Mutating a nanobody against 7,8-dihydroneopterin aldolase

The target was 7,8-dihydroneopterin aldolase from Rhodospirillales.

Target sequence: MSTRNAPVIKPLHHTELSPAIRHVFVRDLVVSARVGVYDHERANPQRVRINLDLSVREATGPLDDCLDNVLCYEQIIVKVRSIAHDGHVNLVETMAERIAAICLQDRRVASVRVRVEKLDVFADAASVGVEIERTSIFS

Starting nanobody, numbered sequentially: QLQLVESGGGLVQAGGSMRLSCAASGFDEDSEVGWHRQAPGKQRELVAKISSSSGYPDDSVKGRFTISRDNTKNTVYLQMNSLKVEDTAVYYCAAQSLYDDRFRGYWGQGTQVTVSS

Modelled complex:
């Protein structure tokens, strides 16, 4: 008996043609920021460590070694530094939300994970902080 | 109060045109507003969005659908031309505010668009 069959053409899965995702990250960016609710936190900056993980939809064309075709993390870092410099924020949660907003302003960013850590709060803890994830409903 | 109200849906013949309206009360200029659709048995998918005054239709409808905003009426429009039967779906207005600390998505109740052959 011949066991030769036509190639199996079956929908084992939905099509695998989903848009490609590039992960862009910033690791351990340390800035000086006034954050927290105590008087000494309002008066003096403290070290804050920031980590970003962005999920970015790739363009449908070739990169052509062209900066305009990729997300610019330098501009993100500049804006993050401006958040840290522009005054006092009571909560690290508020800082994290503002950073997420900046990242999501780029239309190519589908989601972002932001971690913000205060490094100088406790002698026996390396840091305390928050991590959030935010998703664009329009990416 | 933040509110999204869709209107303009209904029955249309293939090849025809229809305009959907979304009254987007309470959303500021930093908010993205747009349209998703959900056909029976399918997942909700992006149709078009507008940020400030620049519209961005999805590739699946580019050239046929146009999104625009009238800031004096706080209304976003989806102009749908050259309609096809596969455009039949419930169309939802959606908004996402950058000033909402949780990037909360807001959704309208949806309006049915039915394209007959």
């Amino acid at each position: 008996m011949s066991t030769r069959n036509a190639p199996v053409i079956k929908p084992l899965h939905h099509t695998e043609l989903s848009p490609a995702i590039r992960h862009v990250f910033v690791r351990d960016l340390v800035v000086s920021a006034r954050v927290g609710v105590y008087d000494h936190e309002r008066a003096n900056p403290q070290r804050v460590r920031i980590n970003l993980d962005l999920s970015v939809r790739e363009a449908t064309g070739p990169l052509d070694d062209c900066l305009d075709n990729v997300l610019c993390y330098e501009q993100i870092i500049v804006k993050v530094r401006s958040i840290a410099h522009d005054g006092h924020v009571n909560l690290v949660e508020t800082m994290a939300e503002r950073i997420a907003a900046i990242c999501l302003q780029d239309r190519r960013v589908a989601s972002v994970r932001v971690r913000v850590e205060k490094l100088d709060v406790f002698a026996d803890a390396a840091s305390v902080g928050v991590e959030i994830e935010r998703t664009s409903i329009f990416s | 109060q933040l509110q999204l109200v869709e209107s303009g849906g209904g029955l249309v013949q293939a090849g025809g045109s229809m305009r959907l309206s979304c009254a987007a009360s309470g959303f500021d200029e930093d908010s993205e507003v747009g349209w998703h659709r959900q056909a029976p048995g399918k997942q909700r998918e992006l149709v078009a969005k507008i940020s400030s005054s620049s519209g961005y239709p999805d590739d699946s409808v580019k050239g046929r659908f146009t999104i625009s905003r009238d800031n004096t009426k706080n209304t976003v429009y989806l102009q749908m031309n050259s309609l096809k039967v596969e455009d039949t779906a419930v169309y939802y207005c959606a908004a996402q505010s950058l000033y909402d600390d949780r990037f909360r998505g807001y959704w309208g109740q949806g309006t049915q668009v039915t394209v007959s052959s």

All structures and binding outcomes here are computational predictions, and none was measured.

Trial 1 made Q96Y in the nanobody's CDR3 and scored below the starting design, which remained the baseline. Neither version could be placed reliably on the target, so no contacts explained the drop.

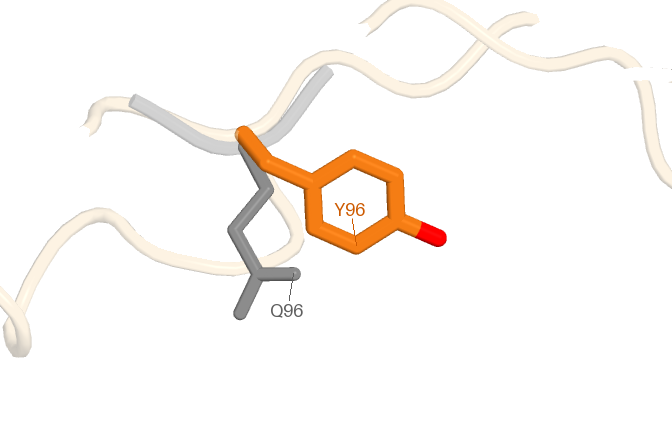
Q96Y is shown with no target residue near enough to draw; close-ups use gray for the old side chain, orange for the new one and blue for target residues. Each close-up shows one of several predicted models, with close polar atoms joined by dashes; the discussion ignores those that don't recur across predictions.

Trial 2, G34P+Y56F in CDR1 and CDR2, was predicted to bind more weakly. Proline restricts the backbone and phenylalanine lacks tyrosine's hydroxyl, but the binding geometry stayed uncertain and the two effects could not be separated.

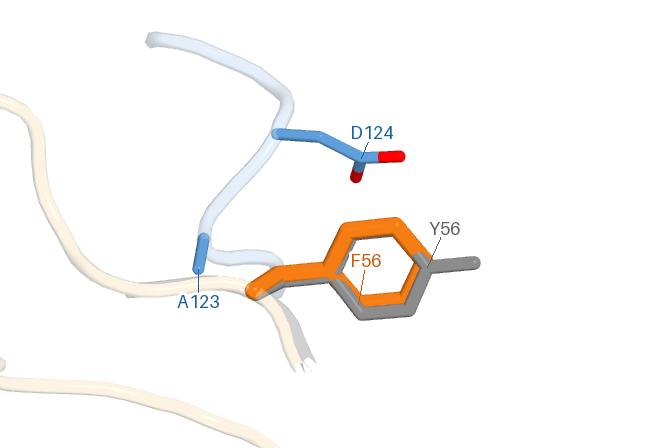
Y56F is shown with target A123 and D124.

Trial 3 put S51Y into CDR2 and was inferior by the score. With no dependable complex before or after the mutation, the cause was unclear.

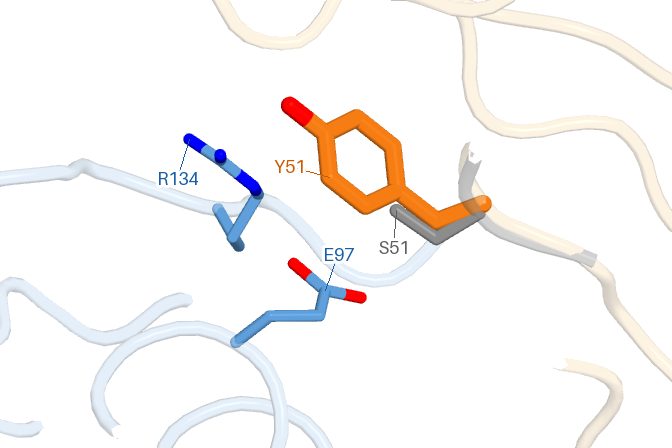
S51Y is shown with target E97 and R134.

Trial 4, E32M in CDR1, was predicted to boost binding and became the baseline. The nanobody now had a defined position, with its M32 lying against F138 in the target's C-terminal tail. A flexible, nonpolar side chain probably suited that aromatic ring better than a carboxylate, which is costly to take out of water.

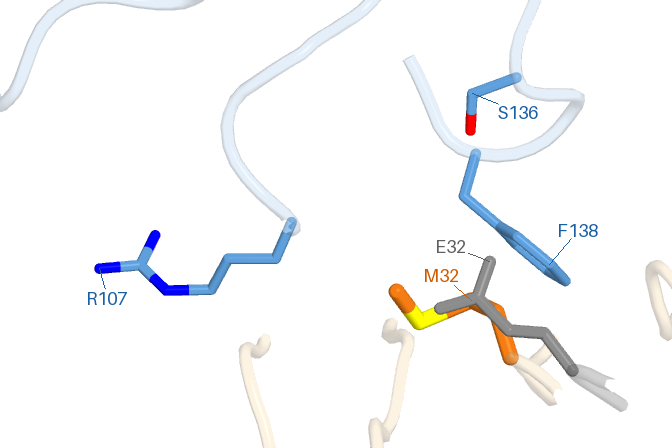
E32M is shown with target R107, S136 and F138.

Trial 5 tried Y106A in CDR3 and scored below the new baseline. The tyrosine had only grazed target I137, yet with alanine the complex became uncertain. So light a contact hardly explained the loss, and the ring may instead have supported the nanobody's own loop.

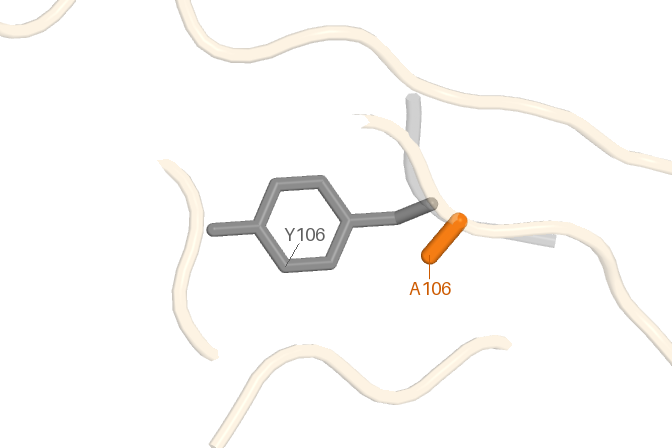
Y106A is shown with no target residue close enough to draw.

Trial 6, V33M in CDR1, scored about level with the baseline and was not kept. Valine and methionine each just brushed target F138, so the longer side chain apparently added little.

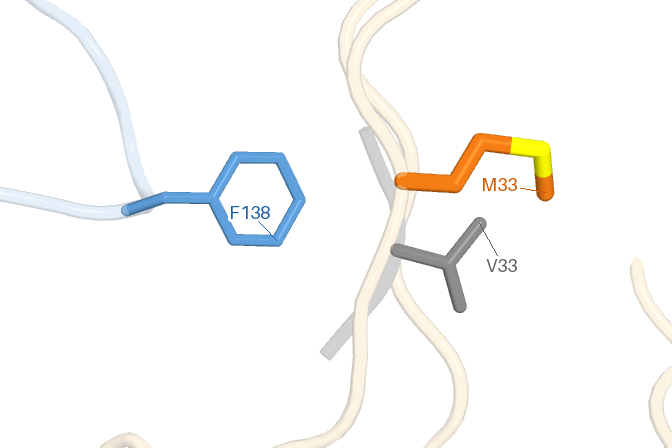
V33M is shown with target F138.

Trial 7 repeated Q96Y, now alongside M32, and was predicted to bind far worse. The nanobody's Q96 had hydrogen-bonded to the backbone of target T135 and I137 while resting against S136 and I137. Tyrosine left no reliable binding geometry, suggesting that a bulky ring could not fit against the tail or replace those bonds.

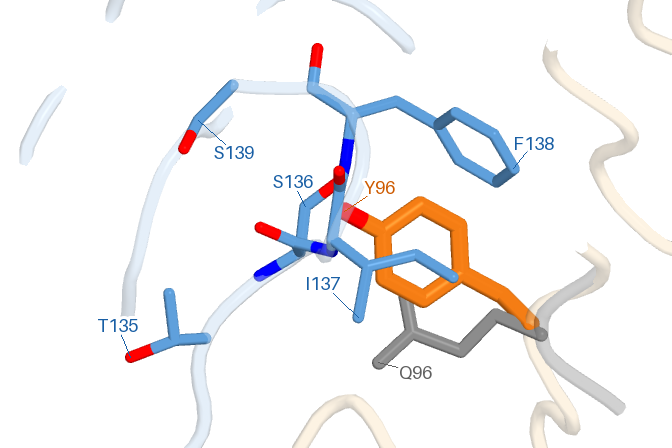
Q96Y is overlaid on the baseline complex, with target residues T135 through S139.

Trial 8, Y106N, was predicted to diminish binding sharply. As with alanine, losing a tyrosine that scarcely reached target I137 left the nanobody's placement in doubt. Both results fitted a structural role for the ring, though the contacts could not establish one.

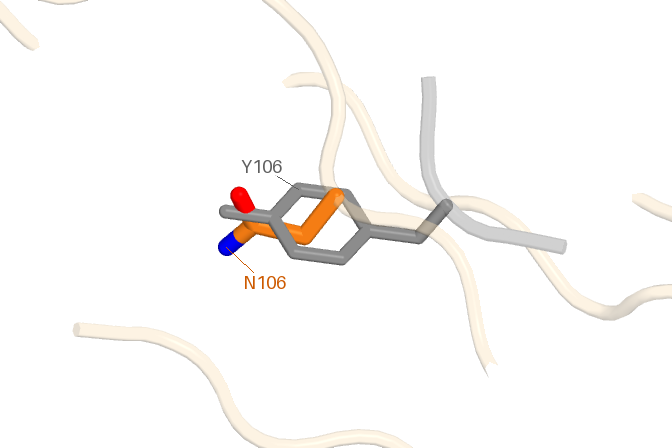
Y106N is shown with no target residue within drawing range.

Trial 9 made Q96I, which left predicted binding essentially unchanged and was not carried forward. Isoleucine gave up glutamine's hydrogen bonds to the tail, lay against target L104, Q105, I137 and F138, and bonded to Q105 through its backbone. The nanobody's M32 also gained packing and a backbone hydrogen bond with target Q105, and its L98 reached target I102, while its F103 lost target A100 and L104. The gains and losses seemed to cancel.

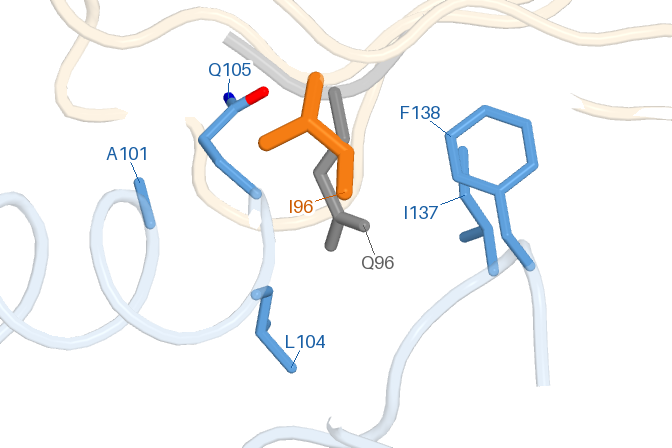
Q96I is shown with target A101, L104, Q105, I137 and F138.

Trial 10, V33P, scored far below the baseline. Valine's marginal contact with target F138 did not account for the loss of a well-defined complex. Since methionine had been tolerated, the likelier cause was proline's rigid backbone and missing amide hydrogen, right beside the nanobody's M32.

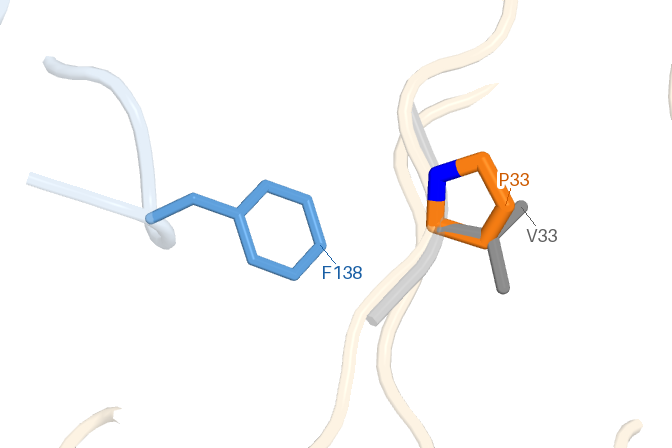
V33P is overlaid on the baseline complex, with target F138.

Trial 11, Q96E, was predicted to bind much more tightly and joined E32M in the baseline. Glutamate kept the hydrogen bond to the backbone of target I137, lost the one to T135, and added one to S136 along with packing against F138. The nanobody's L98 also settled onto target helix residues E97, R98 and A101, while its F103 lost target A100. Glutamate is about the size of glutamine but is a stronger hydrogen-bond acceptor. It formed no salt bridge, so the gain plausibly came from better bonding to the tail and better seating of CDR3 on the helix.

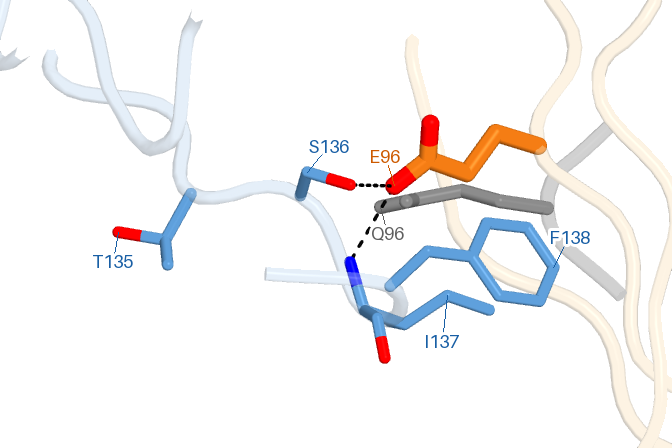
Q96E is shown with target T135, S136, I137 and F138.

Trial 12 introduced F103K in CDR3 and was far inferior by the score. Phenylalanine had covered target A101 and L104, with its backbone hydrogen-bonded to target E97. Lysine gave no trustworthy complex, probably because a charged side chain was a poor match for that nonpolar patch.

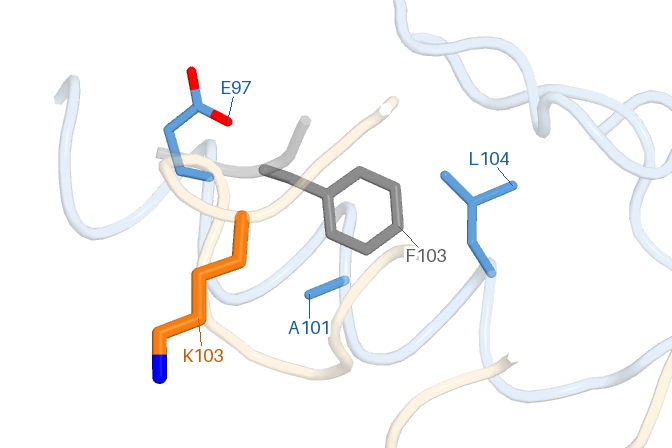
F103K is overlaid on the baseline complex, with target E97, A101 and L104.

Trial 13, S51Y+F103L, was predicted to bind much more weakly. Leucine only skimmed target E97, A101, L104 and R134, without phenylalanine's close packing or backbone hydrogen bond. The nanobody's S51 had made no consistent contact, and tyrosine there hardly reached target Q105. The looser fit suggested that hydrophobicity alone was not enough at nanobody position 103, but S51Y had also lowered the score in trial 3, so either mutation could have contributed.

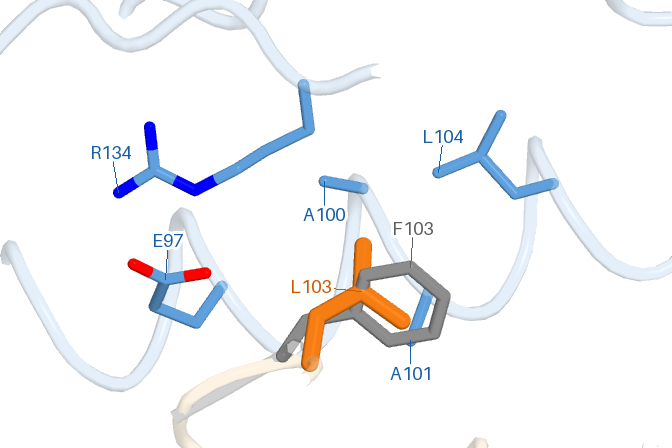
F103L is shown with target E97, A100, A101, L104 and R134.

Trial 14 made E96W and scored far below the baseline. Glutamate's hydrogen bonds to target S136 and I137 gave way to a complex that could not be modelled with confidence. As with tyrosine, a large aromatic group appeared to be too much for this site.

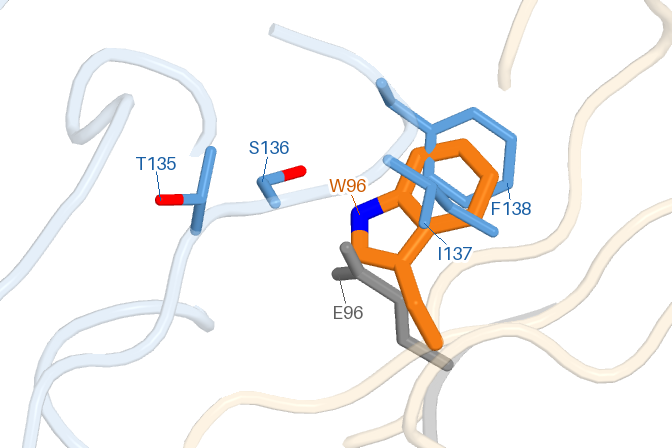
E96W is overlaid on the baseline complex, with target residues T135 through F138.

Trial 15, V33M+G105A, was predicted to bind better, and both mutations entered the baseline. In CDR3, alanine pressed against target I137 where glycine had made only a glancing contact, and the nanobody's framework H36 gained packing on the same residue. Its M33 stayed at the fringe of target F138. Those contacts and the neutral result for V33M in trial 6 pointed toward alanine's methyl group, although G105A was never tried alone.

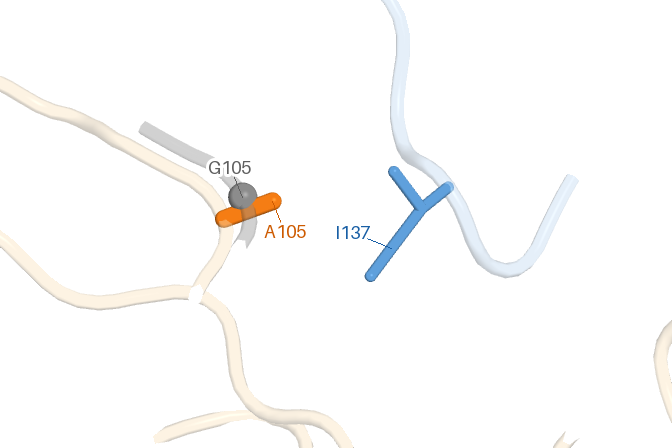
G105A is shown with target I137.

Trial 16, G34A in CDR1, was predicted to diminish binding greatly. Glycine had been in faint contact with target F138, and adding a methyl group left the nanobody without a reliable placement. There may have been no room for a side chain, or the backbone may have needed glycine's flexibility. Either would fit trial 2, which included proline here.

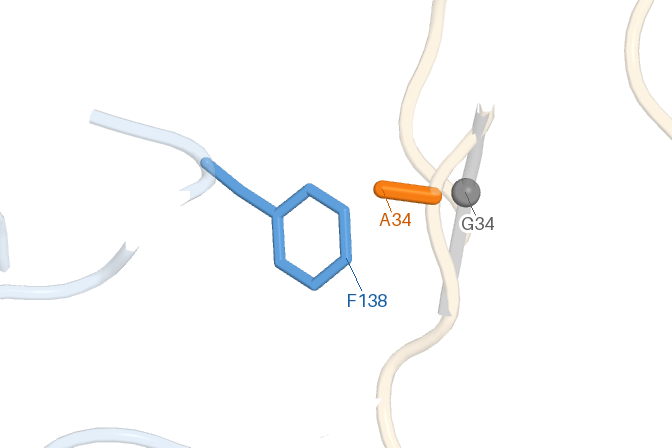
G34A is overlaid on the baseline complex, with target F138.

Trial 17, E96I+R102H in CDR3, was predicted to bind worse. Isoleucine again traded hydrogen bonds to the tail for contacts with target L104 and Q105, and the nanobody's M32 again engaged target Q105. Histidine lost arginine's salt bridge to target E97 and made only slight contact there. It also removed a like-charge pairing with target R134, which the nanobody's F103 now leaned on. The lost polar interactions probably outweighed these gains, though each mutation's share was unknown.

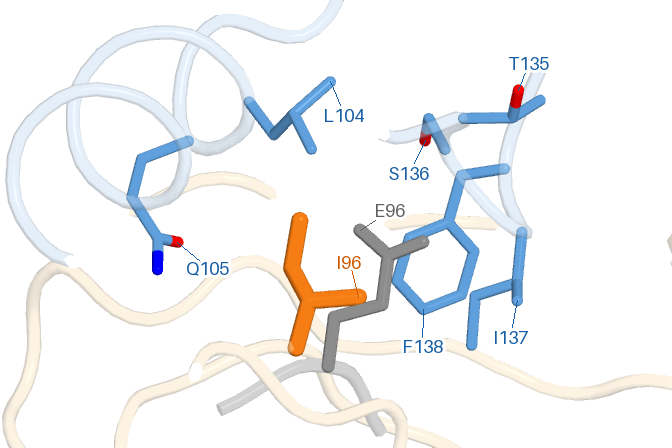
E96I is shown with target L104, Q105 and T135 through F138.

The best design overall came from trial 15. It carried E32M+V33M+Q96E+G105A, scored far above the starting nanobody and had a confidently predicted interface.

Final sequence: QLQLVESGGGLVQAGGSMRLSCAASGFDEDSMMGWHRQAPGKQRELVAKISSSSGYPDDSVKGRFTISRDNTKNTVYLQMNSLKVEDTAVYYCAAESLYDDRFRAYWGQGTQVTVSS

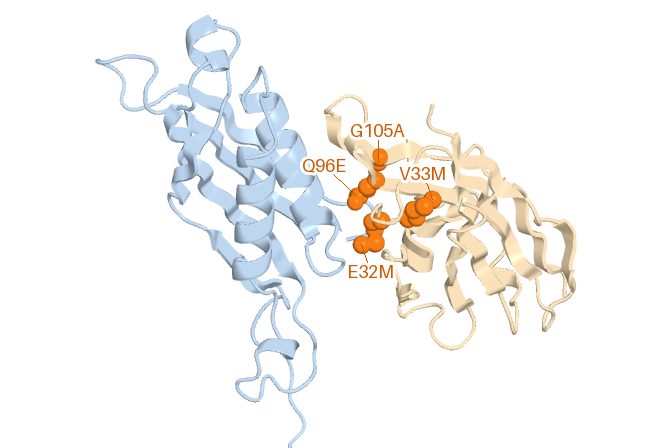
The final complex is shown with the target in pale blue, the nanobody in pale orange and the side chains that differ from the start as orange spheres.

The predictions favored a binder that enclosed the target's tail with nonpolar surfaces while hydrogen-bonding to its backbone. Target F138 was surrounded by the nanobody's M32, H36, L46, K49, A94 and E96, and target I137 by its H36, E96, A105 and W107. The nanobody's H36, K49 and E96 supplied the backbone bonds, and its Y56 bonded to nearby target R107. The clearest preferences on the nanobody were methionine over glutamate at 32 and glutamate over glutamine at 96, with alanine at 105 a probable help.

On the adjoining target helix, they favored keeping the nanobody's aromatic F103 over target A101 and L104, and its aliphatic L98 against target E97, R98 and A101. Salt bridges joined nanobody D101 to target R98 and nanobody R102 to target E97, though neither was tested in isolation. The nanobody changes they disfavored were large aromatics at 96, lysine at 103, proline at 33, even a small side chain in place of G34, and small replacements for Y106. Those last three positions hardly met the target, yet still mattered to predicted binding.